A helical minibinder against a Streptomycetaceae Nudix hydrolase

An arginine on a loop of the target, a Nudix hydrolase domain-containing protein from Streptomycetaceae, is the landmark of this site. The starting minibinder, 94 residues long, surrounds it with acidic, amide and aliphatic side chains. Elsewhere the site offers further arginines, an N-terminal loop, a phenylalanine cluster and a patch of glutamates.

Target sequence: MSDDIQDHGPVRDASVVVARDADGLVAVLSADFPRHGGEYLFLPGGRREAGETAEGCARRELREEAGVMAETWRSLGSYAMTLGSTARVHLFEARRLTVGPQELTPTEQDFKLLWWSMGDAIDAVGQGRFLLPAGPLALLLADRGPGASPSRTCDDGED

Starting binder sequence: NNLTKKEKKIIELLEEMIKVFEESAKKAKKKAGREDMEDIVKLAKIAIKEIENGQYDKFFVELVLDEADYAYFKYLPKNKELLKILNELEEVLQ

Co-folded model of the target and the binder:
Amino acid sequence: MSDDIQDHGPVRDASVVVARDADGLVAVLSADFPRHGGEYLFLPGGRREAGETAEGCARRELREEAGVMAETWRSLGSYAMTLGSTARVHLFEARRLTVGPQELTPTEQDFKLLWWSMGDAIDAVGQGRFLLPAGPLALLLADRGPGASPSRTCDDGED
Amino acid sequence: NNLTKKEKKIIELLEEMIKVFEESAKKAKKKAGREDMEDIVKLAKIAIKEIENGQYDKFFVELVLDEADYAYFKYLPKNKELLKILNELEEVLQ
Repeated sequence: MSDDIQDHGPVRDASVVVARDADGLVAVLSADFPRHGGEYLFLPGGRREAGETAEGCARRELREEAGVMAETWRSLGSYAMTLGSTARVHLFEARRLTVGPQELTPTEQDFKLLWWSMGDAIDAVGQGRFLLPAGPLALLLADRGPGASPSRTCDDGED
Repeated sequence: NNLTKKEKKIIELLEEMIKVFEESAKKAKKKAGREDMEDIVKLAKIAIKEIENGQYDKFFVELVLDEADYAYFKYLPKNKELLKILNELEEVLQ
């Protein structure tokens, strides 16, 4: 916690989450991005609040934007988005979902929540329908599945 | 007064951006939205200070623009004044 850099500004880390239900469907959001020429897809996510952990942020954003809570969480890693940013995006997969009401503000009422297969979501990545790379990266990492985790390292026989 | 014409325009746009985000943060209904907009105000103020001190960093101003664009999309998608500011800032930075 002690290494948060704020000398050039209070850029906060962000979290993004691939929430997969029991049927394997992924929560995907859609909205218009006028500065980028149209509608694009994104995953639930946003900036960390002061004092919030990366996973806490992901949990809050998933609940607010998609109305979803999840019992099982897995980190997919963290990444800088550009060479000039000190902020990192933290990627998560969430499972064992409970679906409830969204907590959209009036300005978020245009957000469209979609439930897509992983295959359709990844196809949309290939079609350029996601604007920023964090969603696509999270989808691809989640699609690899838990068995690809490097934390197990050597092989399955030692676990 | 050693600022270039480009640098003066960037400062003007950042000041307009600050005004929009300060006003909008006061109206924000959720803590995360308010904090995001307040963070952009702080970034923009830092960028202005750096430019005024002869330390213009195009890359940092582009970061401010990227953060503001995200906040426009997420919190203020119908704010035409902000859209104009963001478009003008992007054009100046080219």

All structures and binding effects described here are predicted by computation, and none is measured. Each design is compared with the template, the best binder so far, which is initially the starting sequence.

The first design combines D69Y and F73K on binder helix 3. D69 forms a salt bridge with the landmark, target R35, and a hydrogen bond with target H36, while F73 lies against target F33, F42 and F111. The pair ranks worse. No reliable bound arrangement emerges. Removing a charge pair and placing a charge among aromatic rings could each be costly, but their effects cannot be separated.

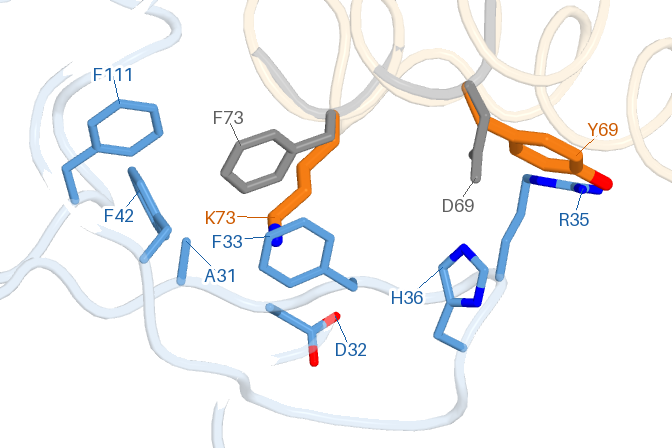
Binder F73K and D69Y, laid onto the template's pose near target F33, R35, H36, F42 and F111, with old side chains gray, new ones orange and target residues blue. In every panel, a dashed line is a polar contact in that particular model; the description keeps to bonds found in a majority of the models.

D39E and N87W alter two arginine partners: binder D39 pairs with target R12, and N87 hydrogen-bonds to target R35. Computed binding goes down. The binder's placement is uncertain, and either the longer acid or the bulky indole may fit poorly.

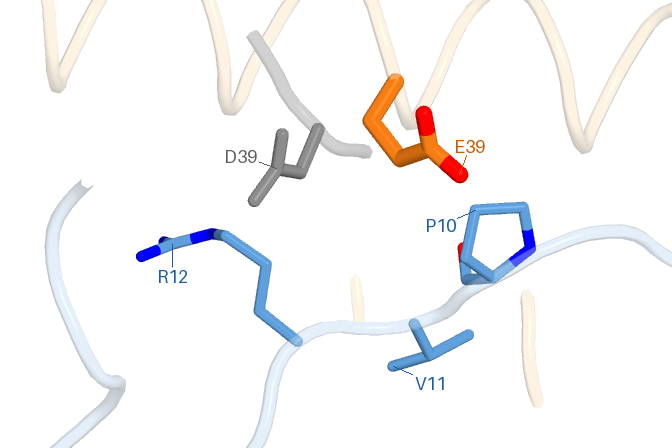
Binder D39E beside target P10, V11 and R12.

L43H replaces a helix 2 leucine that rests on target P10 and V11. The substitution is predicted to be deleterious. The new contacts cannot be assigned with confidence, but a polar ring plausibly suits this nonpolar surface less well than leucine does.

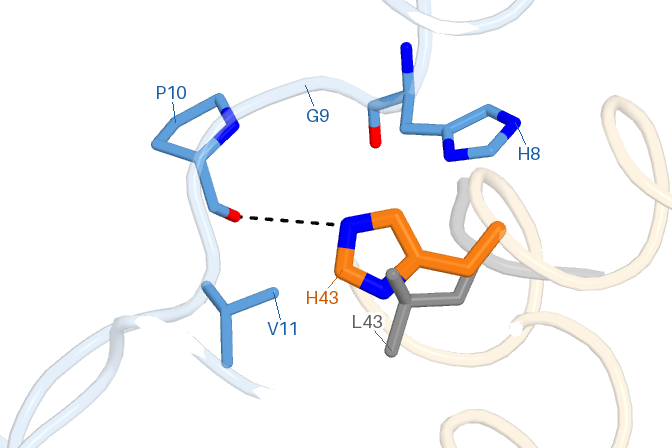
Binder L43H beside target H8, G9, P10 and V11.

K78N and L86I come together. Binder K78 forms a salt bridge with target D110, and L86 touches target R35 and hydrogen-bonds to it through the binder backbone. The pair is predicted to be neutral and is not kept. N78 has no stable partner, while I86 still lies against R35, suggesting that the D110 bridge is dispensable.

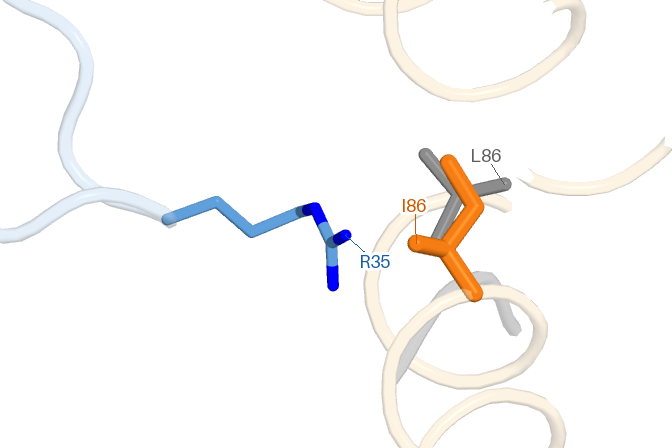
Binder L86I beside target R35.

L86I recurs with N87D, so that both changes fall on helix 4 residues touching target R35. The design ranks about the same, and the template stays. I86 keeps its packing and D87 forms a salt bridge with R35, while binder K30 and K78 lose their links to target E103 and D110, respectively. Gains and losses may cancel.

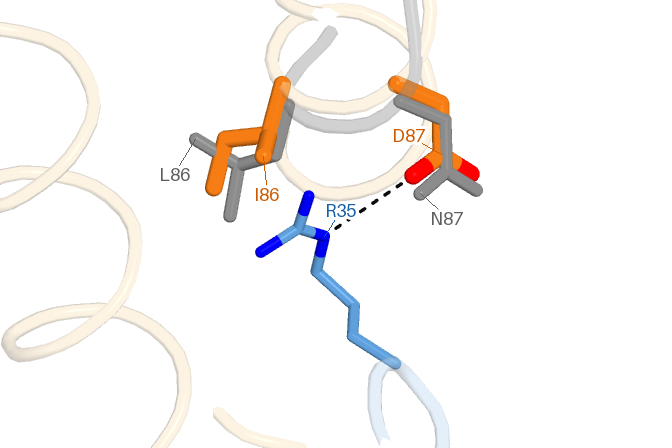
Binder L86I and N87D around target R35.

E35M and E67D change two binder glutamates. E35 hydrogen-bonds to the backbone of target A50, and E67 pairs with target R47. Together they are predicted to weaken binding. Without a dependable model of the complex, this design cannot show which is responsible.

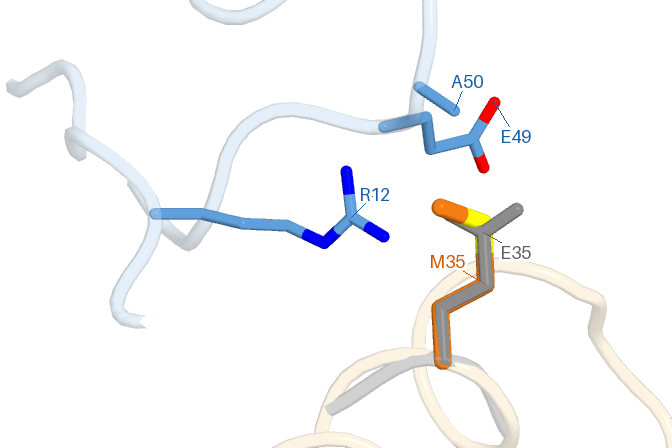
Binder E35M, laid onto the template's pose near target R12, E49 and A50.

E67D alone keeps the charge facing target R47 but shortens the side chain by one methylene. It ranks worse. The bound geometry is again unresolved, although a likely explanation is that the salt bridge needs the reach of glutamate.

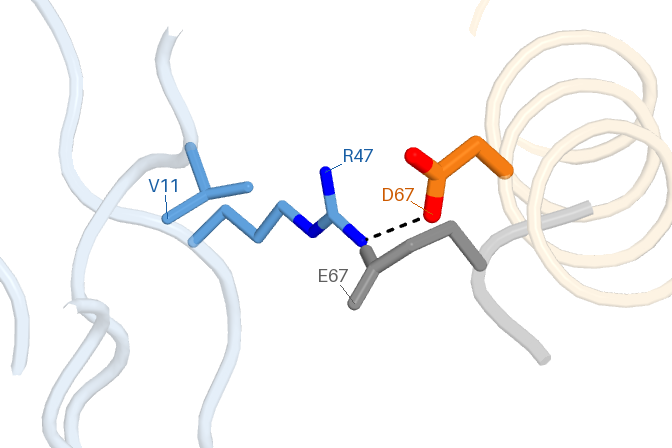
Binder E67D near target V11 and R47.

I46N changes a helix 2 isoleucine that only grazes target H8 and G9. Computed binding goes up sharply, and this design becomes the template. N46 hydrogen-bonds to the backbone of H8, probably giving an exposed peptide group a partner that isoleucine cannot supply. Elsewhere, binder K30, K31 and E35 gain contacts with target E64, A50 and R12, respectively, while binder Y75 and L86 lose backbone hydrogen bonds.

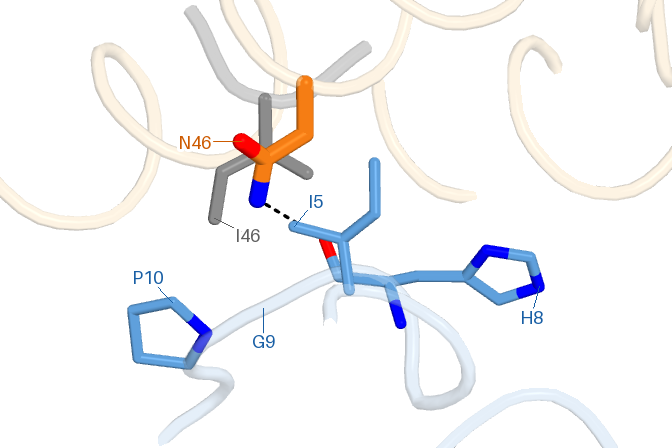
Binder I46N beside target I5, H8, G9 and P10.

On this template, L86A trims the leucine lying against target R35. The change is predicted to destabilize the complex. A86 still touches R35, and binder F73 loses contact with target A31. Since isoleucine appears tolerated at position 86, the likely requirement is enough nonpolar bulk to cover the arginine's side chain.

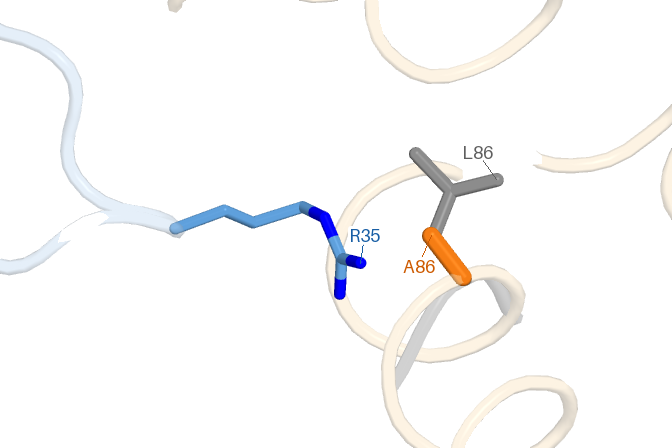
Binder L86A beside target R35.

N46Y puts an aromatic ring in place of the amide bonded to the backbone of target H8. The design ranks far worse. Y46 merely brushes target M1, and binder K30 and K31 lose contacts, although binder D36 gains a salt bridge with target R12. Taken with the isoleucine result, this suggests that position 46 needs a short polar group to meet the target backbone.

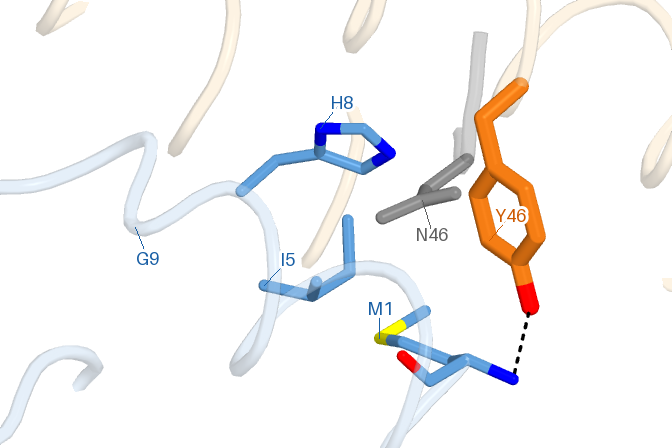
Binder N46Y near target M1, I5, H8 and G9.

K42I exchanges a helix 2 lysine that leans on target P10. It is predicted to strengthen binding and joins N46 in the template. I42 touches the same proline, so the gain involves no new partner. A compact hydrocarbon may simply match the ring better than a flexible, charged chain.

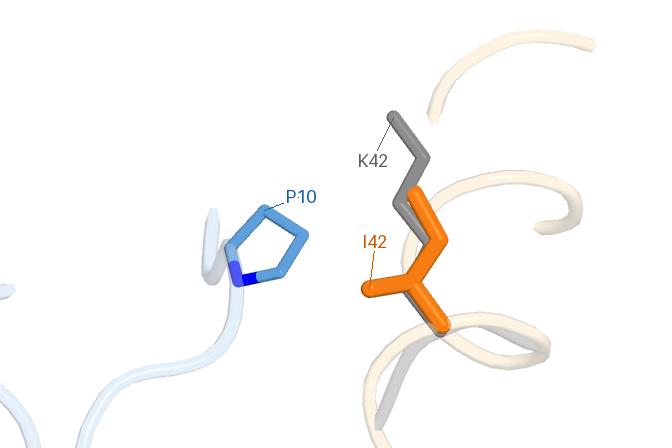
Binder K42I beside target P10.

E35V replaces a glutamate that now lies against target R12 and A50, forming a salt bridge with the first and a hydrogen bond with the backbone of the second. Computed binding drops steeply. V35 scarcely reaches R12, which gains binder D36 as a partner, and binder K30 loses its hold on target E64 and T105. Valine presumably lacks both the length and the charge needed to link R12 and A50.

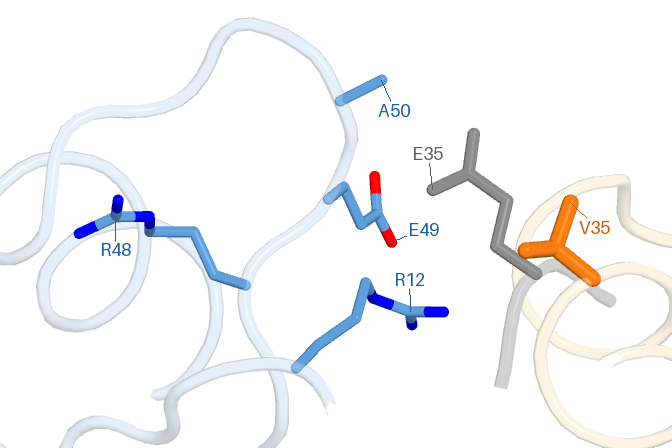
Binder E35V near target R12, R48, E49 and A50.

K31Y and L43Y introduce two tyrosines. Binder K31 touches target E49 and hydrogen-bonds to the backbone of target A50, while L43 covers target G9, P10 and V11. The pair is predicted to be strongly deleterious. No trustworthy pose results. A poor fit for rings at position 43 would agree with L43H, but the loss of the lysine may also contribute.

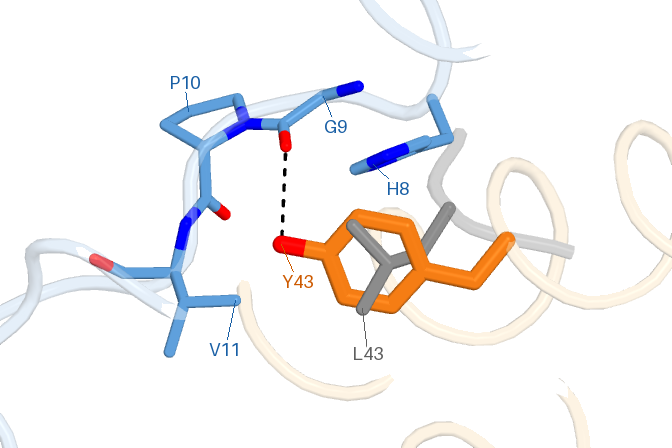
Binder L43Y beside target H8, G9, P10 and V11.

K31H changes the same lysine beside target E49 and A50, and is paired with Y70W, at a tyrosine resting on target R47. This design ranks far worse. W70 stays on R47, but H31 hardly meets E49. Binder E35 loses its R12 packing and A50 hydrogen bond, binder K30 loses its packing on target E64, and binder D36 pairs with target R12. The start of helix 2 appears to loosen, though either substitution could be the cause.

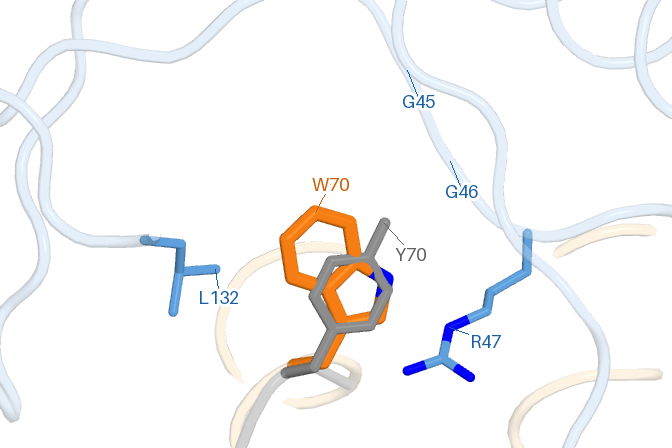
Binder Y70W near target G45, G46, R47 and L132.

D36L and Y72F each remove a polar group. Binder D36 lies against target R47, and Y72 against target P34 and R35. The combination is predicted to be beneficial and is carried forward. F72 keeps both contacts, whereas L36 only skims R47. Binder K30 gains a salt bridge with target E108 as binder K74 loses one, and the packing of binder L63, E67 and P77 shifts. The tyrosine hydroxyl seems unnecessary, but the contacts neither explain the gain clearly nor assign it to one substitution.

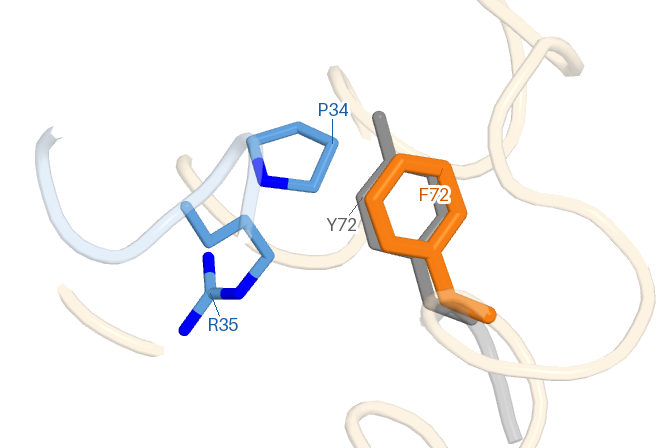
Binder Y72F beside target P34 and R35.

The best design overall carries D36L, K42I, I46N and Y72F. It ranks far better than the starting binder, and its interface is predicted with confidence.

Final binder sequence: NNLTKKEKKIIELLEEMIKVFEESAKKAKKKAGRELMEDIVILAKNAIKEIENGQYDKFFVELVLDEADYAFFKYLPKNKELLKILNELEEVLQ

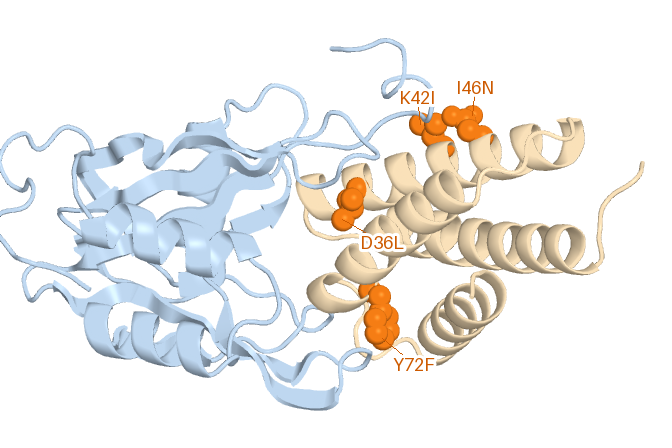
The final complex, with the target pale blue, the binder pale orange and the side chains that differ from the start as orange spheres.

The predictions favor a binder that follows the chemistry of the target's N-terminal loop, with a short amide at binder position 46 for the backbone of target H8 and aliphatic side chains at 42 and 43 over target P10. They favor long acids at binder positions 35 and 67, reaching target R12 and R47, and a leucine-sized side chain at 86 against target R35. Leucine at 36 and phenylalanine at 72 are favored as a pair.

Other features of the modelled interface are not tested singly. Binder D69, N87 and E90 surround target R35, binder D39 pairs with target R12, and binder F73 occupies the phenylalanine cluster. Binder lysines 30, 31 and 74 face target glutamates. The predictions argue against rings at binder position 43, hydrophobic or aromatic bulk at 46, valine at 35, and shortened side chains at 67 or 86.